Designing an antibody against a tail assembly chaperone

An isoleucine on an exposed strand sits at the centre of this site on a tail assembly chaperone from Alphaproteobacteria, offering a binder both its backbone and its hydrophobic side chain.

Target: MADRTFTITKDGDEIPVIYTDDVLSEFRENKVALVDAEIETLRDRLFDRDDPPADAPRGADTRLGIVGPLIMEALDEGKETVVAQCVLWLAARHPEITGLEIFFGQFRYVSTAGADGASSMVH

Starting antibody Fv: VH: EVQLVESGGGLVQPGGSLRLSCAASGFTLSSYNIHWVRQAPGKGLEWVASIRPSSGSTSYADSVKGRFTISADTSKNTAYLQMNSLRAEDTAVYYCARSPQIFVKPGGTIAGGKIDYWGQGTLVTVSS VL: DIQMTQSPSSLSASVGDRVTITCRASQSIGNDLAWYQQKPGKAPKLLIYSGSSLQSGVPSRFSGSRSGTDFTLTISSLQPEDFATYYCQQYYSTLYTFGQGTKVEIK

Computed backbone of the complex, before any changes:
């Protein structure tokens, strides 16, 4: 059983989010579908159903364009439980994504070497 | 490479003052909780003080409250322990240490974190 | 104000022995407990956190368990490099406290 770390970098500051495989497995089993639905509801409310978020890469999971801003907002508001849920969702649905860079109100996902994740540079 | 390097230890008379420094490298100080933990010669570990540099929130052991002040300068990536009114029982090796700010527990709750890196310590000797 | 009572204060053992060390909290702390190893002249090293979770890079012969407020560190087969002092620490409260330590010596 090993630690996993998802690293958020906000304007040069590293904010590690640490969890275990057991925590991730519990989230997959009990929560991930509920979080899917919450993200999809926000996406549908914010955008036309056929017009994906402008900051989502073509061909990528359009929910990634919602989750990044949710993390940014939760960090600004000190809602660490929301940050943790978003990170666990990323780990569950996009295990190649190991981090998030936030700078000047923009974000970019960080992926493992040799596999590029979805990214967005502008809001 | 994560490193924590303590400095500022030395010999001081009872009632005196010292300021310890903890220089961090390989990580950004404001992303972690920082601790001072001391160990008297031949004795066990005793937590002294903690700071969350992102908010400035602090906590202190009863044995040092009112005499010691923990602080952080995020622009220098350095934490400090100002020690005033020193006593013989403050004689110890002082370790700087860190813990993660966001540690996810079963059920998705957030808890205080493990201390995952320690410096090598700096010796403070208080004797008359 | 949470007291951590560690036992025994010392023990002697041989390479290959199974070693157990206990730590009792004065109140419920959930699983908010870590175990550290310290060798003479060195800083402590994290072994176990959350009562039973193994820190990355720590050998699998180390394990932790909980029963109520009683926590146990087990070394399944003692190795020469395991002769050290072991500390438990609660982090349930922001007023962190350590057990007094258990010295594991070679027989």
């Amino acid at each position: 059983m090993a630690d996993r770390t998802f690293t958020i970098t906000k304007d040069g500051d590293e904010i590690p989010v640490i969890y275990t495989d057991d925590v991730l497995s519990e989230f997959r089993e009990n929560k991930v579908a509920l979080v899917d639905a919450e993200i999809e509801t926000l996406r549908d409310r914010l955008f036309d159903r056929d017009d994906p978020p402008a900051d989502a890469p073509r061909g990528a999971d359009t929910r990634l364009g919602i989750v990044g801003p949710l993390i940014m907002e939760a960090l600004d508001e000190g809602k660490e439980t929301v940050v943790a849920q978003c990170v666990l969702w990323l780990a569950a649905r996009h295990p190649e994504i190991t981090g998030l860079e936030i700078f000047f109100g923009q974000f970019r996902y960080v992926s493992t070497a040799g596999a590029d994740g979805a990214s967005s540079m502008v809001h | 490479e994560v490193q924590l390097v303590e400095s500022g230890g030395g010999l001081v008379q009872p009632g005196g003052s010292l300021r310890l420094s903890c220089a961090a490298s390989g990580f950004t100080l404001s992303s972690y909780n920082i601790h001072w933990v001391r160990q008297a010669p031949g004795k066990g570990l005793e937590w002294v003080a903690s700071i969350r540099p992102s908010s400035g929130s602090t906590s202190y052991a009863d044995s040092v409250k009112g005499r010691f002040t923990i602080s952080a300068d995020t622009s220098k990536n350095t934490a400090y322990l100002q020690m005033n009114s020193l006593r013989a029982e403050d004689t110890a090796v002082y370790y700087c240490a860190r813990s993660p700010q966001i540690f996810v527990k079963p059920g998705g709750t957030i808890a205080g974190g493990k201390i995952d890196y320690w410096g090598q310590g700096t010796l403070v000797t208080v004797s008359s | 104000d949470i007291q951590m009572t560690q036992s025994p204060s010392s023990l002697s053992a041989s390479v290959g022995d199974r070693v157990t060390i206990t730590c009792r909290a004065s109140q419920s702390i959930g699983n908010d407990l870590a175990w550290y190893q310290q060798k003479p002249g060195k800083a402590p090293k994290l072994l176990i956190y959350s009562g039973s979770s193994l820190q990355s890079g720590v050998p699998s012969r180390f394990s932790g368990s909980r029963s109520g407020t009683d926590f146990t560190l087990t070394i399944s087969s003692l190795q020469p490099e395991d002769f050290a002092t072991y500390y438990c620490q609660q982090y349930y409260s922001t007023l962190y406290t350590f057990g007094q330590g258990t010295k594991v010596e070679i027989k």

HC and LC mark the antibody's heavy and light chains, each numbered sequentially. All structures and changes in binding are computed, and none is confirmed by experiment.

Initially, the CDR-H3 loop pairs with that isoleucine, target I18, through the backbones of HC I102 and V104. CDR-H1 lies by target D13 to P16. Each trial modifies the current lead and is compared with it.

Problem 1. What follows from HC T28Y, I102M and I110K?

Solution. The variant ranks worse. Originally, HC T28 touches target D13, HC I102 meets target V17, E80 and V83, and HC I110 rests on target E80. The variant has no reliable pose, leaving the cause open.

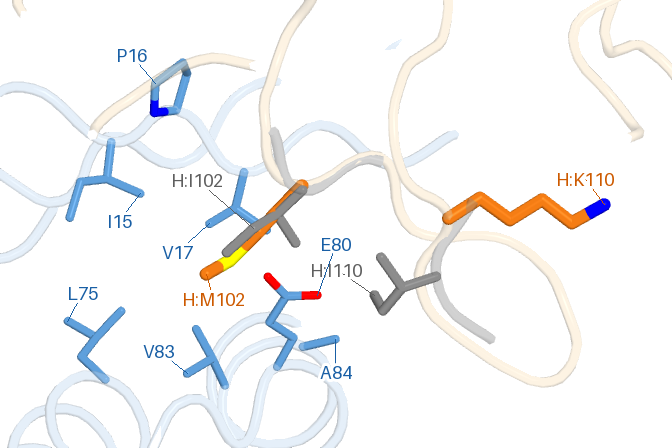
HC I102M and I110K near target V17, E80 and V83, with old side chains gray, new ones orange and target residues blue. These views use one predicted model apiece and draw its polar contacts as dashes; a bond that most other predictions lack is treated as absent in the text.

Problem 2. How do HC T28H, HC I102L and LC S53D fare?

Solution. They are inferior by the score. Leucine branches differently from isoleucine, and aspartate adds charge near target M1, but the placement is too uncertain to blame any one mutation.

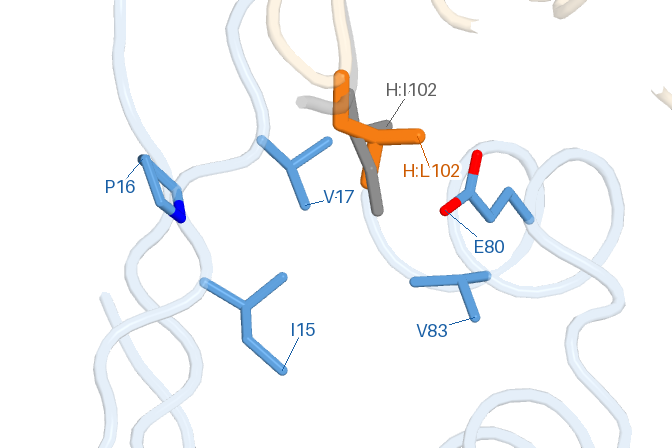
HC I102L near target V17, E80 and V83.

Problem 3. What comes of HC R52K, A111G and K114R?

Solution. This ranks far better and becomes the current lead. HC R52 has no stable contact, whereas lysine packs on target E80 and forms a salt bridge with it. HC R114 preserves the bridge to target D3, and HC 111 remains out of steady contact. The new charge pair is a plausible cause, though it is not tested alone.

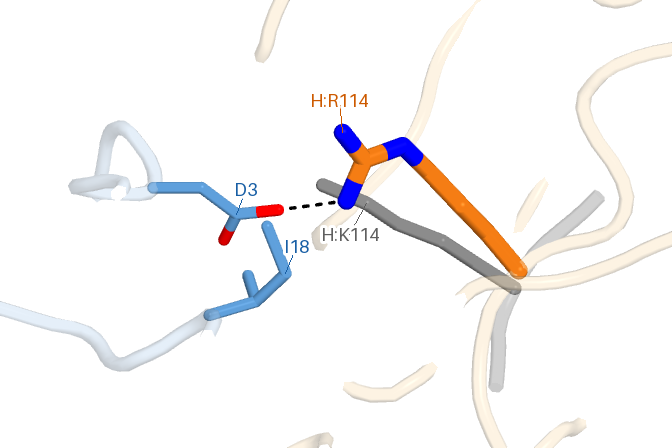
HC K114R beside target D3 and I18.

Problem 4. What do HC P106W and R114Y do?

Solution. They are predicted to be highly damaging. They replace a compact proline on target V23 with a bulky ring and remove the charge facing target D3. No dependable pose shows which matters.

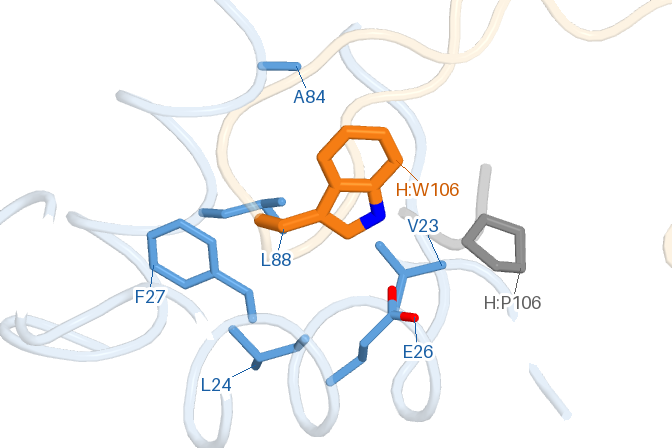
HC P106W near target V23 and E26, with the variant laid onto the earlier design's pose.

Problem 5. Where do HC K52S, V104I and K105T rank?

Solution. They rank far worse. Serine cannot form a salt bridge with target E80, and isoleucine may crowd target Y19 and A84. HC K105 only grazes target V23 beforehand. The new contacts are uncertain.

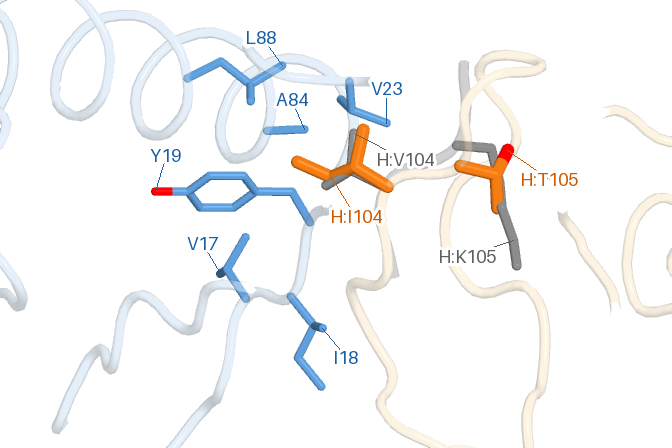
HC V104I and K105T near target Y19, V23 and A84.

Problem 6. What about HC K105E, T109V and G111A?

Solution. The result is greatly inferior by the score, with no trustworthy pose. These positions have little target contact in the current lead, so lost contacts do not explain it. Loop shape or added negative charge might.

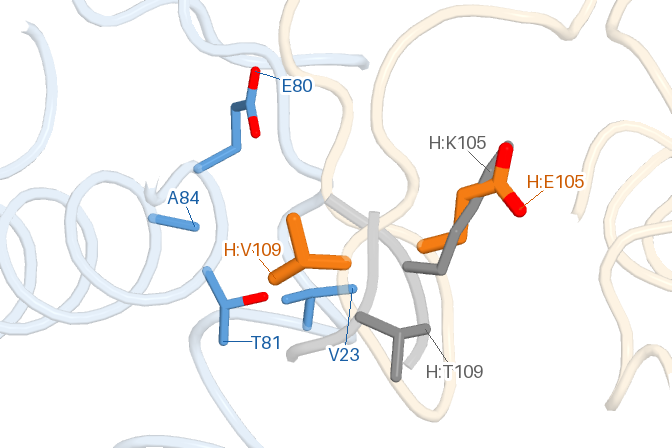
HC T109V and K105E near target V23, E80 and T81.

Problem 7. How do HC P100S and R114P compare?

Solution. They rank worse. HC 100 loosens its packing on target I18, the bridge to target D3 disappears, and HC Q101 loses a hydrogen bond to target E80. Moving a backbone-restricting proline may reshape the loop.

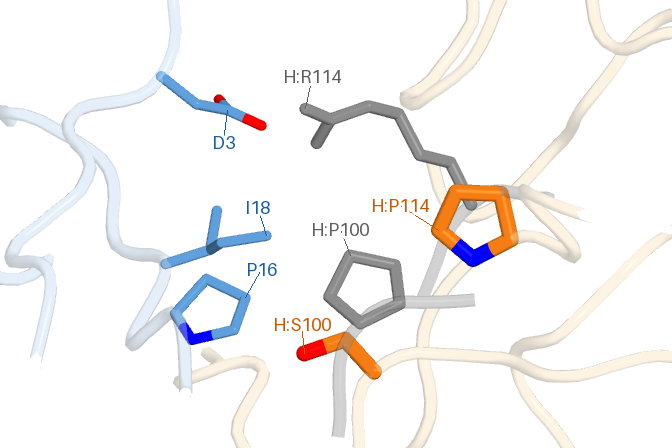
HC P100S and R114P with target D3, P16 and I18.

Problem 8. What is the effect of HC S31K and G107R?

Solution. The pair is predicted to be severely damaging. Beforehand, HC S31 hydrogen-bonds to the backbone of target E14, and the HC G107 backbone to target E26. Long side chains may not fit here, even near acids, but no clear pose confirms this.

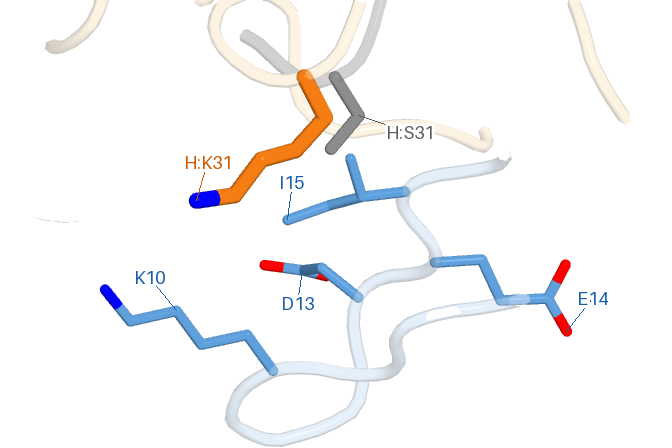
HC S31K near target D13, E14 and I15.

Problem 9. What happens with HC S31G and LC N31D?

Solution. The design ranks far better and is carried forward. Glycine gives up serine's hydrogen bond to the target E14 backbone, but HC T28 switches to that backbone from target D13, which HC S30 now bonds. Removing a side chain may let CDR-H1 settle differently. LC 31 loses its faint contact with target M1, and its contribution is unknown.

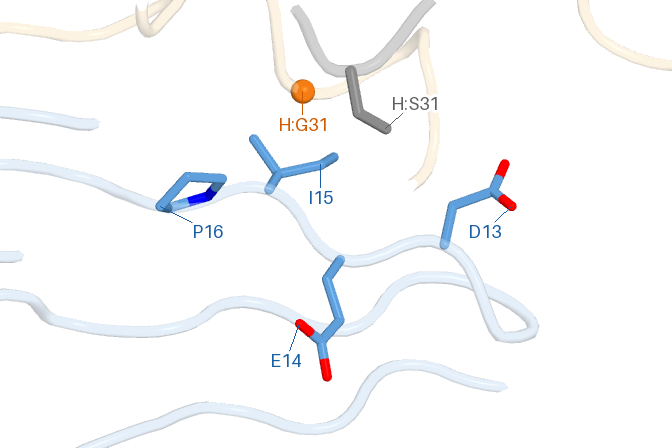
HC S31G beside target D13 to P16.

Problem 10. How do HC G31S and R114L perform?

Solution. They are inferior by the score. Serine regains its bond to target E14, while HC T28 and S30 lose their new ones, supporting the idea that HC 31 governs this arrangement. Leucine also drops the bridge to target D3, so the effects are mixed together.

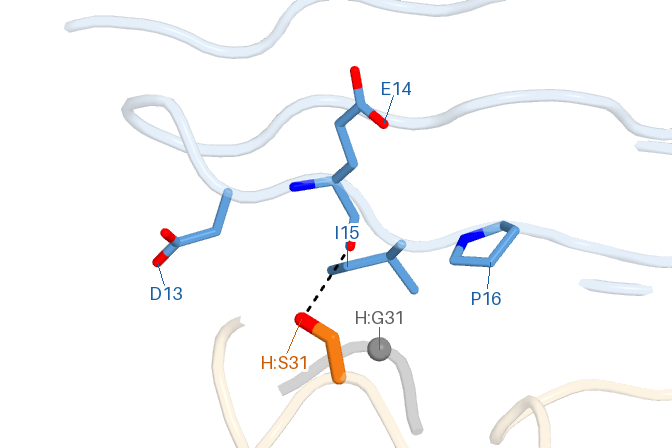
HC G31S beside target D13 to P16.

Problem 11. What results from HC T28E and LC S53R?

Solution. The combination ranks worse. Glutamate loses threonine's bond to the target E14 backbone and brings negative charge close to target D13. Repulsion probably outweighs any benefit from LC R53 packing on target A2.

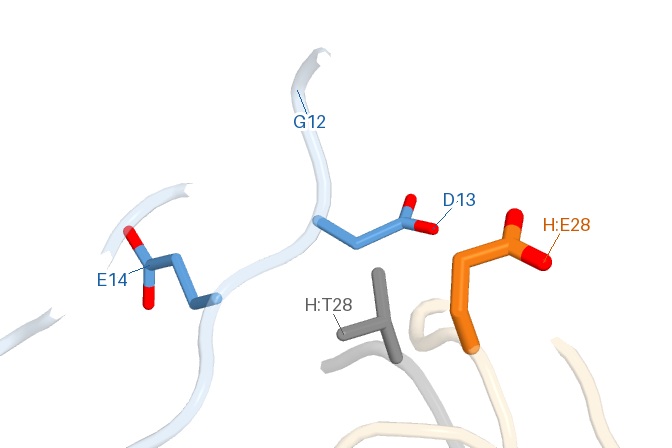
HC T28E near target D13 and E14.

Problem 12. What do HC Y32M and R114N change?

Solution. They are predicted to be tolerated, ranking about level, and the current lead stays. Methionine covers target P16 as tyrosine does. Asparagine loses the bridge to target D3, suggesting that it is dispensable, unless methionine compensates.

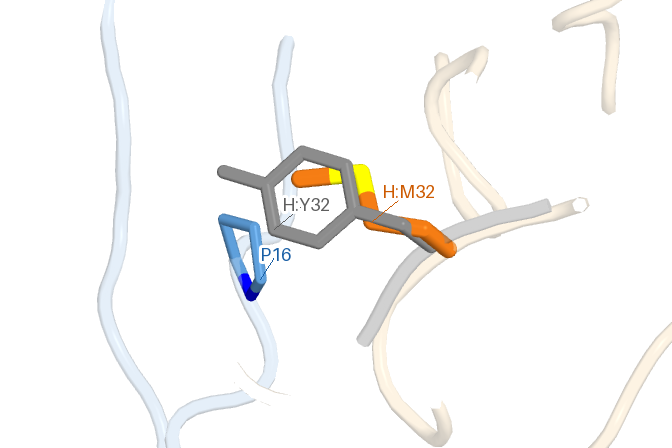
HC Y32M beside target P16.

Problem 13. How do HC G31F and F103Y turn out?

Solution. They rank far worse. HC F31 gains packing on target I15, but HC T28 returns to bonding target D13, and HC S30 loses its bond there. HC Y103 still packs on target I18. The shift echoes that seen with serine, pointing to HC 31, although tyrosine's hydroxyl could also contribute.

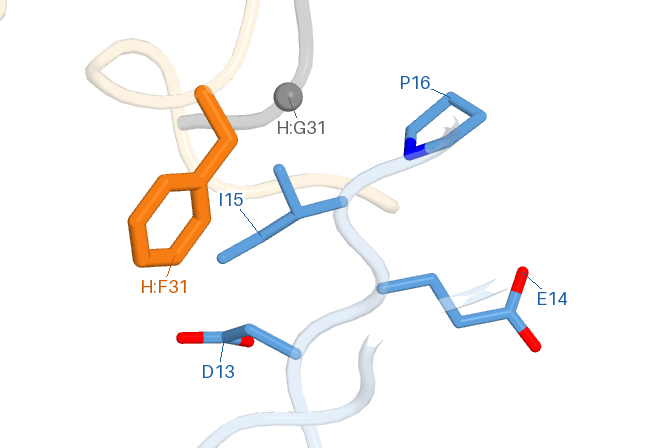
HC G31F beside target D13 to P16.

Problem 14. What is predicted for HC T28I and LC Y49A?

Solution. They are predicted to be damaging. Isoleucine still touches target D13 but has no hydroxyl for target E14, and HC S30 loses its bond too. Alanine forfeits tyrosine's hydrogen bond and most of its packing on target D3, although LC S50 gains a bond there. LC D31 also approaches the like-charged target D22.

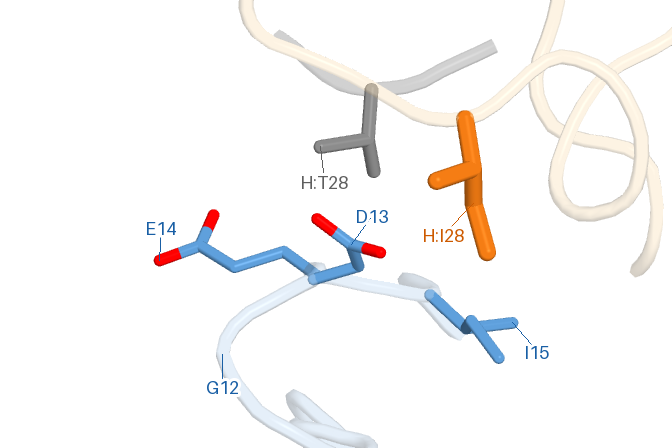
HC T28I near target D13 and E14.

Problem 15. What do HC P100A and I102Y bring?

Solution. The variant is superior by the score and becomes the current lead. Tyrosine keeps the backbone pairing with target I18 and extends the packing from target V17 and E80 to I15, L75 and V83. HC V104 also reaches target L88. This broader hydrophobic contact probably offsets alanine's looser hold on target I18 and the loss of HC T28's bond to target E14.

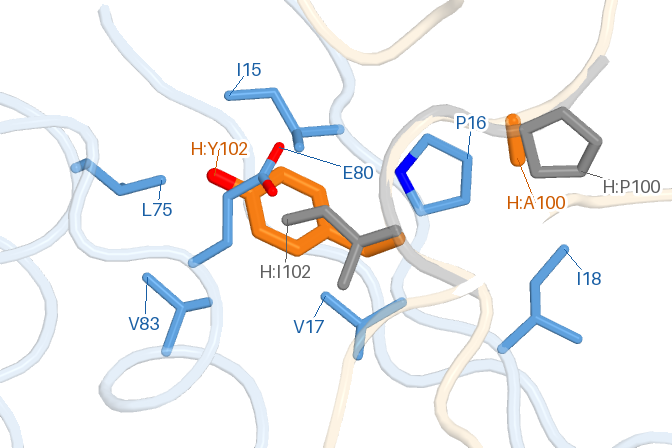
HC I102Y and P100A with target I15, V17, I18, L75, E80 and V83.

Problem 16. How do HC F103R, V104F and R114Y rank?

Solution. They rank far worse. Arginine still lies on target I18, but puts a charge beside a hydrophobic side chain. HC F104 keeps the backbone pairing while trading target Y19 and L88 for V17, and HC Y114 loses the bridge to target D3. HC I110 also leaves target E80. A poorer central fit is a likely cause.

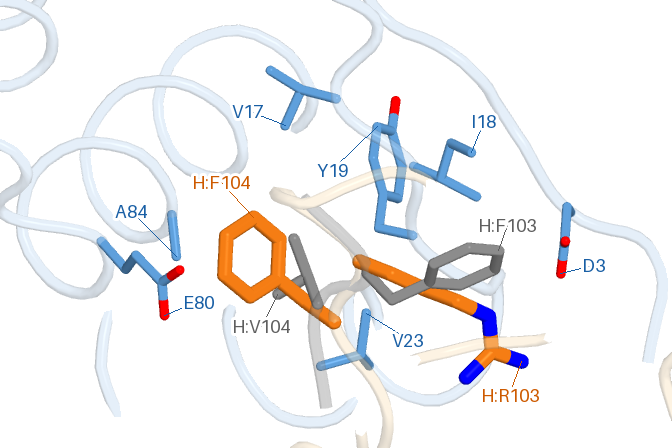
HC V104F and F103R near target V17, I18, Y19 and A84.

The best design comes from trial 15 and ranks far better than the start, with a confidently modelled interface. It carries HC S31G, R52K, P100A, I102Y, A111G and K114R, plus LC N31D.

Final sequence: VH: EVQLVESGGGLVQPGGSLRLSCAASGFTLSGYNIHWVRQAPGKGLEWVASIKPSSGSTSYADSVKGRFTISADTSKNTAYLQMNSLRAEDTAVYYCARSAQYFVKPGGTIGGGRIDYWGQGTLVTVSS VL: DIQMTQSPSSLSASVGDRVTITCRASQSIGDDLAWYQQKPGKAPKLLIYSGSSLQSGVPSRFSGSRSGTDFTLTISSLQPEDFATYYCQQYYSTLYTFGQGTKVEIK

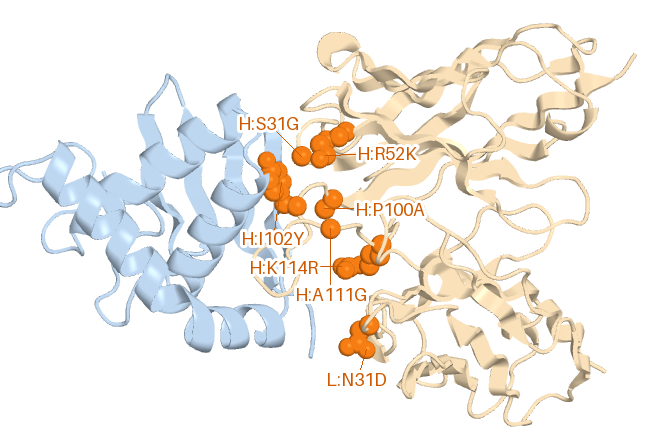
The final complex, with the target pale blue, the binder pale orange and side chains differing from the start as orange spheres.

The predictions favor a CDR-H3 that pairs with the target I18 backbone, with tyrosine at HC 102 spanning target I15, V17, L75 and V83, phenylalanine at HC 103 on target I18, and compact valine at HC 104 against target Y19, A84 and L88. Around this core, they favor lysine at HC 52 for target E80, glycine at HC 31, and small hydroxyl side chains at HC 28 and 30 near target D13. Tyrosine or methionine at HC 32 can cover target P16, and the charge at HC 114 appears optional.

They disfavor designs with an acid facing target D13, alanine at LC 49, or extra bulk at HC 31, 104, 106 or 107. Since mutations are always combined, each single-position preference remains an inference.